Side-chain substitutions in a minibinder against the UPF0122 protein EDD71_10686

The target is the bacterial UPF0122 protein EDD71_10686, with the sequence: MFDKWSKTALLLDFYGNLLTDKQRLIMSYHYEEDMSLSEISEELNISRQAVHDIVRRSEKILAEYEEKLGLVQRFLLQKEKLERIKKILSREAANEDIKMVLRLIDDLIEM

The starting design is a 70-residue helical minibinder: GITPEELIQAAGPPNYEEALELVYEMLEEENEEGATPEEIQEEAERMASLITAGFEQYLRRKAAERARRQ

Here is the predicted structure of the unmutated complex.
Amino acid sequence: MFDKWSKTALLLDFYGNLLTDKQRLIMSYHYEEDMSLSEISEELNISRQAVHDIVRRSEKILAEYEEKLGLVQRFLLQKEKLERIKKILSREAANEDIKMVLRLIDDLIEM
Amino acid sequence: GITPEELIQAAGPPNYEEALELVYEMLEEENEEGATPEEIQEEAERMASLITAGFEQYLRRKAAERARRQ
Repeated sequence: MFDKWSKTALLLDFYGNLLTDKQRLIMSYHYEEDMSLSEISEELNISRQAVHDIVRRSEKILAEYEEKLGLVQRFLLQKEKLERIKKILSREAANEDIKMVLRLIDDLIEM
Repeated sequence: GITPEELIQAAGPPNYEEALELVYEMLEEENEEGATPEEIQEEAERMASLITAGFEQYLRRKAAERARRQ
């Protein structure tokens, strides 16, 4: 369902405020702005190895929070349930009340 | 069957109270330094607030992306 890159980006969205300012900045450059480690190294004037170590440690911290808290998994499971409900209700799409419910479900899934 | 209220509850991100409960349990389980329940609660509230704020930023970003596609 989610590749590693997309999963880490979502972990950063949920848990990124728990990182130090430096960790979060570097992770945002890498995962949100698609900067390479070399580009980040040049931008911050630190070695590429230091950038690499910060990214690796930050990824580990985010993964450990998710292992303990499970908030991303809970969110993804909730969306999966909404998709199943949408499929069931789509059989009754001619009903005006069902049409309104389907629009609300679409809004929630698209969040 | 599923009620509208259940749909709303199921659709949302983990709310502050859900995050707080899970963070409190995590900190309590990892409490090797003997923090008091009050100290654990304060740290849990801080962390839950930070997590919730991050998710709210995520939601704003997704809403902006949807607006641009229209």

The site is largely helical. Its hydrophobic surface includes target L10, F14, Y15, L18, Y65, L69, L71, F75, L108 and the terminal M111, interspersed with polar residues such as D13, N17, K68, R74, K79 and E110. All structures and effects on binding are a prediction model's estimates, not measurements. Each round alters the best design so far, the incumbent, and is judged against it. Substitutions always refer to the binder.

Round 1. A10→L and L59→V are made together. In the first helix, A10 grazes target Q78; in the third, L59 rests on target M111. In the prediction, the pair seems not to matter for binding. Binder L10 finds no steady partner, V59 still reaches M111, and binder P13 gains contact with target R74. A smaller hydrophobic residue apparently suffices at 59. The starting design remains the incumbent.

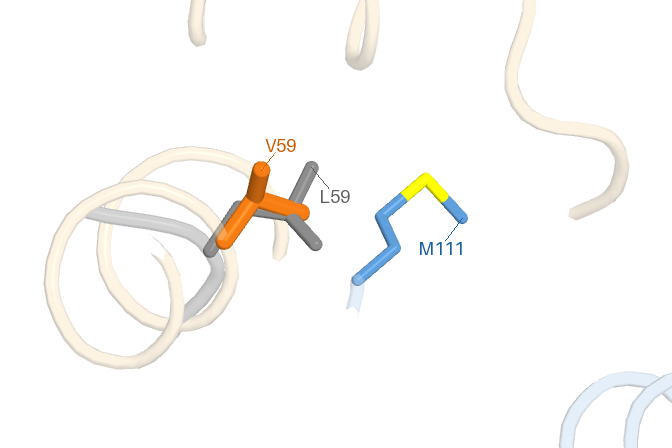
L59→V beside target M111, with the old side chain in gray, the new one in orange and the target in blue. The close-ups each come from a single predicted structure, whose polar contacts are dashed; the text goes by what most predictions agree on, which may be fewer bonds.

Round 2. E18→Q removes a charge in the second helix that forms a salt bridge with target R74. Applied to the incumbent, it is predicted to be binding-neutral. Q18 has no lasting contact, and binder P14 leaves target F14. The bridge probably contributes little, as is common for ion pairs that compete with water.

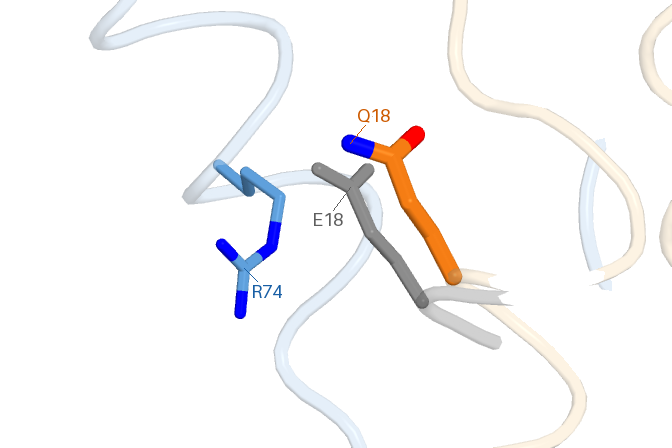
E18→Q with target R74.

Round 3. G1→S changes the N-terminal residue, which makes no stable contact with the target. The substitution has no predicted effect on binding. Serine is equally unengaged. Binder P14 loses target F14 and binder R66 loses its bridge to target D107, changes that this distant substitution does not readily explain.

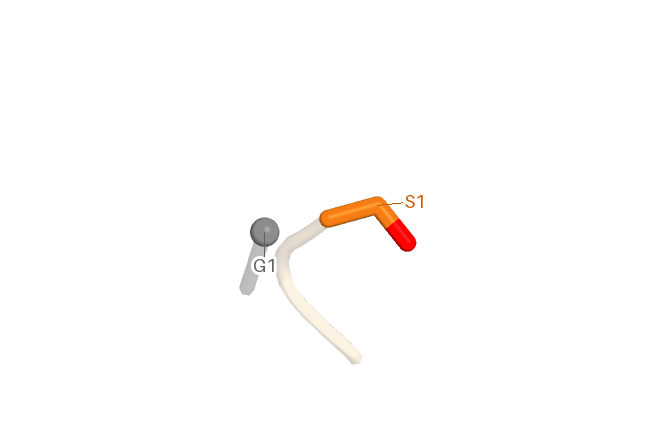
G1→S, with the old binder laid onto the new pose and no target residue near enough to draw.

Round 4. L7→M replaces a first-helix leucine lying against target I85. The computed affinity is about equal to the incumbent's. M7 meets target M111 instead, and the bridge from binder R69 to target E110 disappears. One hydrophobic contact seems to stand in for another, and the leucine stays.

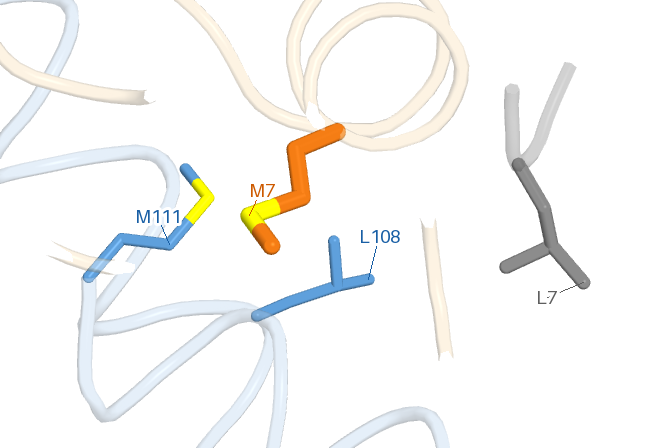
L7→M near target L108 and M111, with the old binder laid onto the new pose.

Round 5. A10→L is paired with Y58→R. A10 brushes target Q78, while Y58, in the third helix, lies against target L10, D13 and F75. The pair renders the binder more potent in the prediction. Binder L10 still only brushes Q78. R58 keeps target L10 and D13, gives up F75, and adds a salt bridge to D13 and a hydrogen bond to the M111 backbone. These polar bonds plausibly outweigh the nearby positive charge of target K79 and the contacts lost by binder L22 and R66, although this round cannot separate the substitutions. Both enter the incumbent.

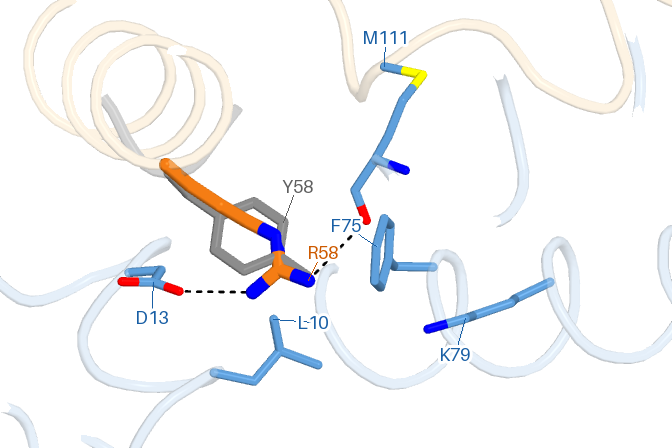
Y58→R among target L10, D13, F75, K79 and M111.

Round 6. P14→I alters the loop between the first two helices, where the proline touches target L71. The model expects binding to hold. Isoleucine makes the same contact, suggesting that a nonpolar group can serve here without proline's rigid ring. P14 is retained.

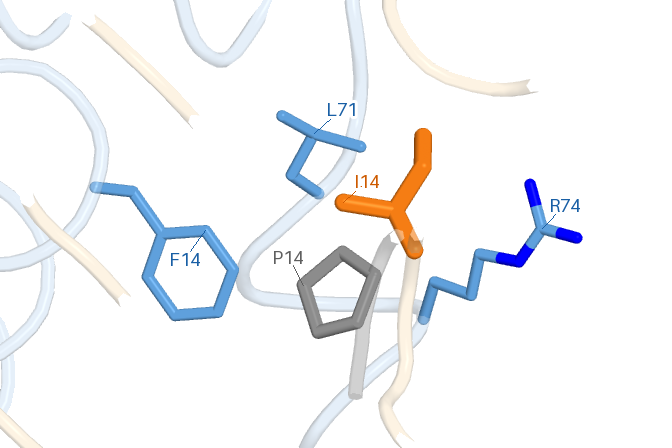
P14→I with target F14, L71 and R74.

Round 7. R58→Y restores the original tyrosine while keeping binder L10. The outgoing arginine touches target L10, pairs with D13 and bonds to the M111 backbone. The reversal seems to hurt predicted binding. Tyrosine recovers target F75, and binder L22 and R66 regain some packing, but the salt bridge and hydrogen bond are gone. This comparison isolates the benefit of arginine, probably because it offers both an aliphatic stem for packing and a charged tip for D13. R58 stays.

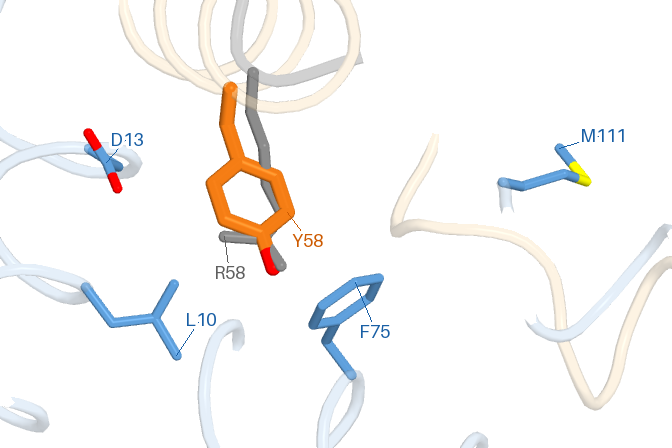
R58→Y among target L10, D13, F75 and M111.

Round 8. I51→E puts an acid in the third helix, where isoleucine nestles against target Y15, L18 and L71. Applied to the incumbent, it strongly disfavors binding in the model. E51 touches target N17 and L18, and the pose shifts: binder E18, A19 and L22 find new partners, while A11, V23 and M26 lose contacts. The likely cause is the cost of stripping water from a carboxylate in a hydrophobic patch. The substitution is discarded.

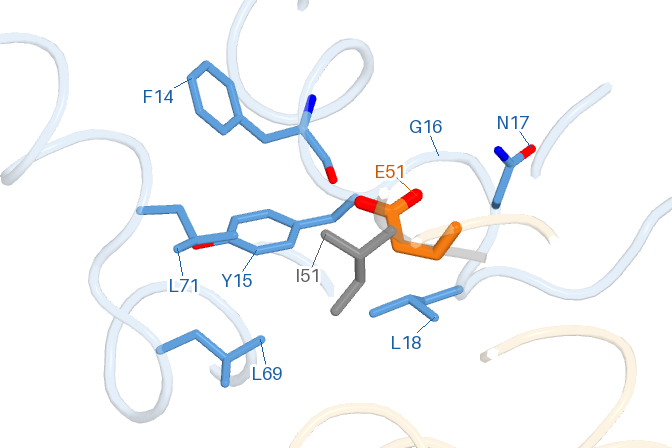
I51→E with nearby target residues, including Y15, N17, L18 and L71.

Round 9. A11→M enlarges a first-helix residue that contacts target L108. It has no appreciable effect on predicted binding. M11 reaches target L82 as well as L108, and binder R66 again pairs with target D107. There appears to be room for a longer side chain but little reward for it, so alanine remains.

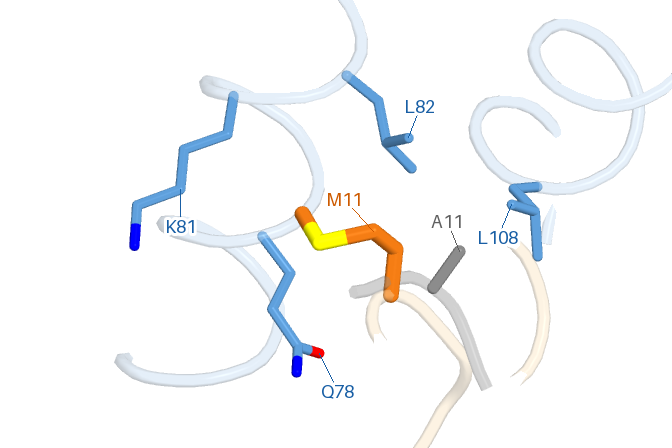
A11→M among target Q78, K81, L82 and L108.

Round 10. M26→F accompanies A53→Q. In the second helix, M26 spans target Y65, K68 and L69; in the third, A53 lies at the fringe of target N17. The modelled affinity trails that of the incumbent. F26 keeps K68 and L69 but loses Y65, binder E30 ceases to lie against K68, and Q53 remains marginal. A rigid ring may fit this surface less well than flexible methionine, though Q53 could share the responsibility. Neither is kept.

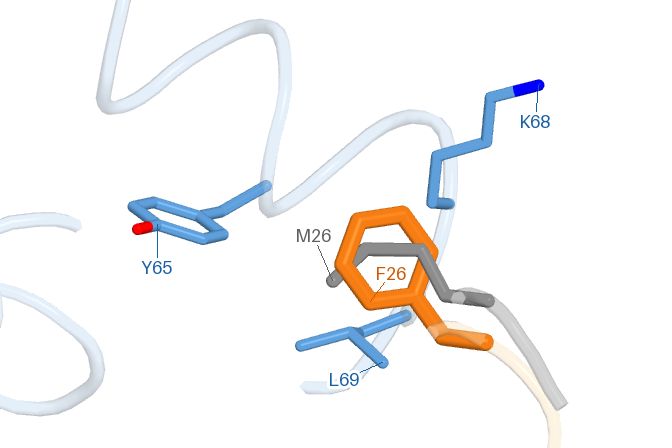
M26→F with target Y65, K68 and L69.

Round 11. E30→D is combined with L59→W. E30, in the second helix, both lies along target K68 and forms a salt bridge with it, while L59 contacts target M111. Together they render the binder less potent, according to the model. The shorter D30 preserves the bridge without the packing, and W59 still meets M111. Either the lost reach at 30 or the added bulk at 59 could account for the result. The incumbent stands.

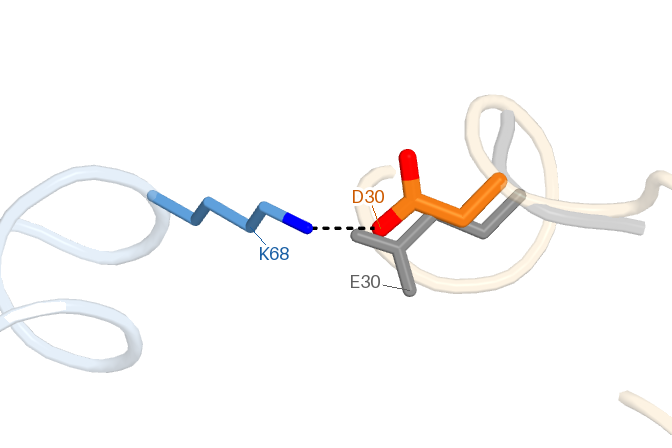
E30→D beside target K68.

Round 12. P14→A and M26→I replace the loop proline on target L71 and the methionine on target Y65, K68 and L69. The model expects binding to fall. A14 retains L71, but I26 misses Y65, just as phenylalanine did. Elsewhere, binder P13 gains target F75 and binder K62 loses M111. The recurring loss of Y65 suggests that methionine's long, unbranched chain matters, although neither replacement at 26 is tested alone. The pair is set aside.

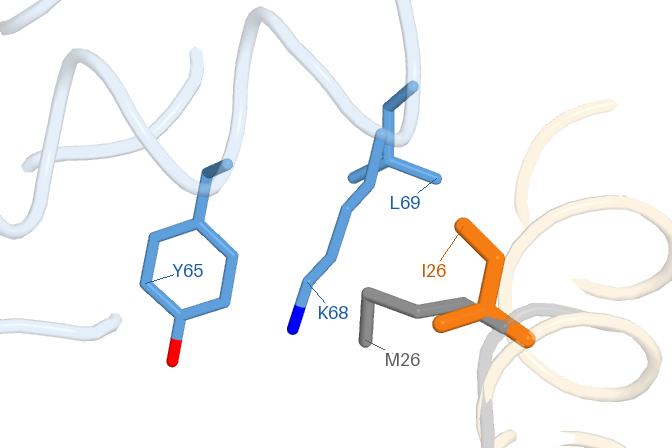
M26→I with target Y65, K68 and L69.

Round 13. A11→P is made with L50→Y. A11 touches target L108, and L50, in the third helix, lies on target N17 and L18, with a backbone hydrogen bond to N17. The combination seems to hurt binding in the prediction. P11 exchanges L108 for target F75, Q78, K79 and L82, while Y50 keeps the leucine's contacts. Proline lacks a backbone amide hydrogen and may distort the first helix, but a cost from the bulky tyrosine cannot be excluded. Neither is carried forward.

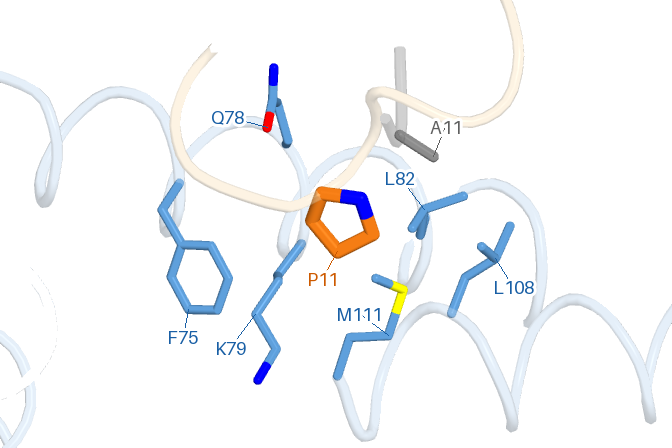
A11→P among target F75, Q78, K79, L82, L108 and M111.

Round 14. L50→K introduces a charge at that same leucine, beside target N17 and L18. Applied to the incumbent, it is computed to be binding-neutral. K50 preserves both the packing and the backbone hydrogen bond. Presumably its methylene groups stand in for leucine while the amine stays in water. L50 remains.

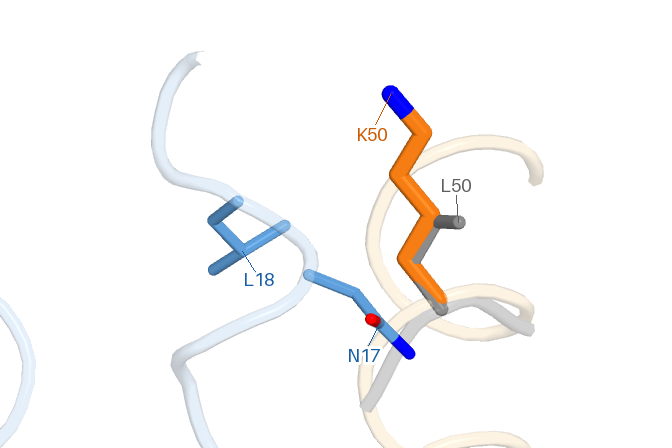
L50→K with target N17 and L18.

Round 15. P13→Y replaces a proline in the first interhelical loop that rests on target M111. It greatly improves predicted binding. Y13 lies against target F14, F75 and M111 and hydrogen-bonds to the M111 backbone, while binder A11 gains a backbone hydrogen bond to target K79. R58 is no longer close to the like charge of K79, although binder I51 loses L71 and F55 loses F75. Tyrosine probably suits this spot because its ring covers aromatic surface while its hydroxyl can supply a polar anchor. Y13 joins the incumbent.

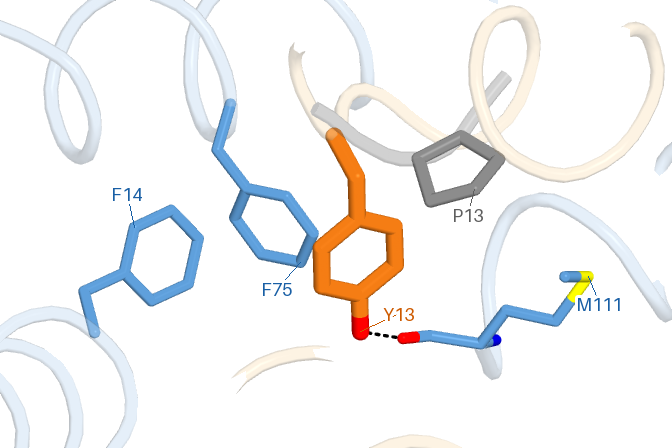
P13→Y among target F14, F75 and M111.

Round 16. L7→Q makes a first-helix residue polar; the leucine now only skims target L104, L108 and M111. The predicted affinity roughly equals that of the incumbent. Q7 settles against L108, and binder I51 regains target L71. With methionine and glutamine both tolerated, position 7 appears peripheral, and it is left as leucine.

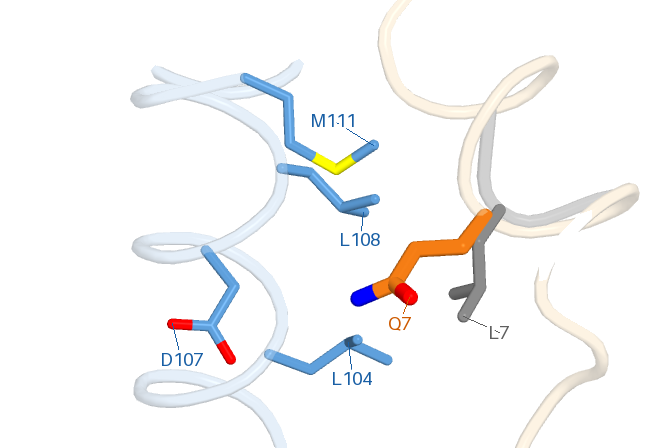
L7→Q near target L104, D107, L108 and M111.

Round 17. I8→N is combined with K62→E. I8, in the first helix, has only glancing contact with target M111, whereas K62, in the third, lies against it. The pair renders the binder neither more nor less potent in the model. N8 remains marginal and E62 just grazes target E110 and M111. Binder L7 gains contact with M111, and binder R66 bonds to the E110 backbone, perhaps compensating. The incumbent is unchanged.

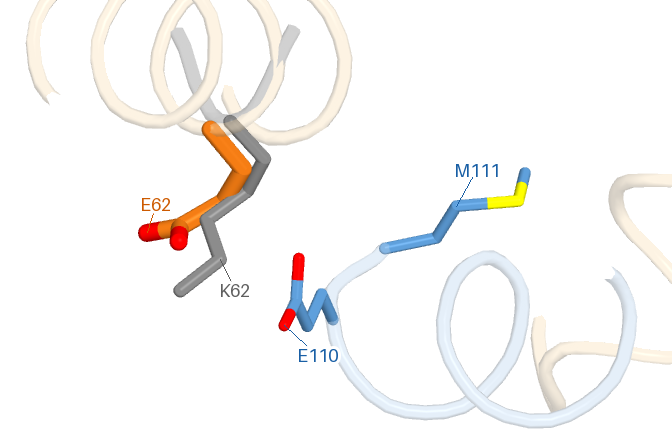
K62→E near target E110 and M111.

Round 18. Y13→R and R58→H are made together. Y13 covers target F14, F75 and M111 and bonds to the M111 backbone; R58 touches target L10 and pairs with D13. The model expects binding to fall sharply. R13 keeps F14, F75 and the hydrogen bond and forms a bridge to D13, but no longer packs against M111. H58 loses target L10 and has a hydrogen bond to D13 in place of the salt bridge. The A11 bond to target K79 and the R69 bridge to target E110 also vanish. Moving the charge to position 13 apparently cannot replace the original arrangement, though the cost cannot be divided between the substitutions. Neither is adopted.

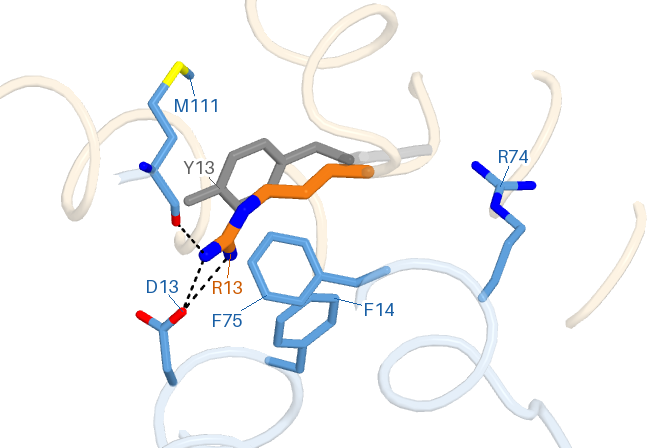
Y13→R among target D13, F14, R74, F75 and M111.

The best design is that of round 15, carrying A10→L, P13→Y and Y58→R. It is predicted to bind far better than the starting design, with a confidently modelled interface. Its sequence is: GITPEELIQLAGYPNYEEALELVYEMLEEENEEGATPEEIQEEAERMASLITAGFEQRLRRKAAERARRQ

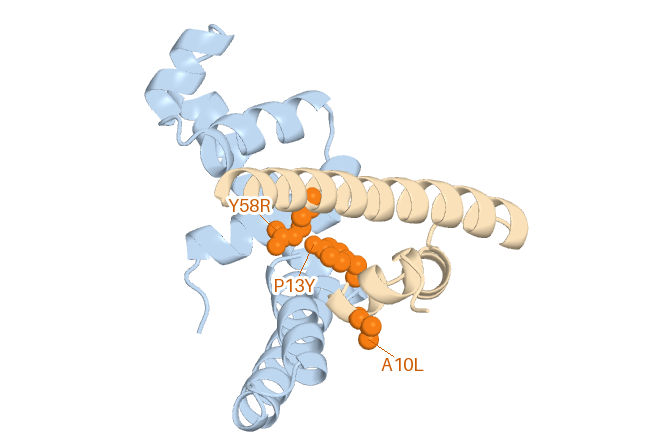
The final complex, with the target in pale blue, the binder in pale orange and the side chains that differ from the start as orange spheres.

The predictions favor tyrosine at binder position 13, covering target F14 and F75 and bonding to the M111 backbone, and arginine at 58, lying on target L10 and pairing with D13. They also favor a hydrophobic residue at 51 against target Y15 and L18. Methionine at 26, reaching target Y65, and glutamate at 30, along target K68, are worth retaining, though the evidence comes only from paired substitutions. Binder L10 contacts target Q78 and L108 in the final model, but has no demonstrated benefit of its own.

The model tolerates the changes tried at binder positions 1, 7, 8, 18 and 62, as well as methionine at 11, isoleucine at 14 and lysine at 50. It argues most clearly against an acid at 51 and against replacing Y13 and R58 together, and less certainly against proline at 11 or large aromatics at 26, 50 and 59. Overall, it favors a binder that covers the target's hydrophobic surface with nonpolar groups and places polar tips where D13 and the M111 backbone can receive them.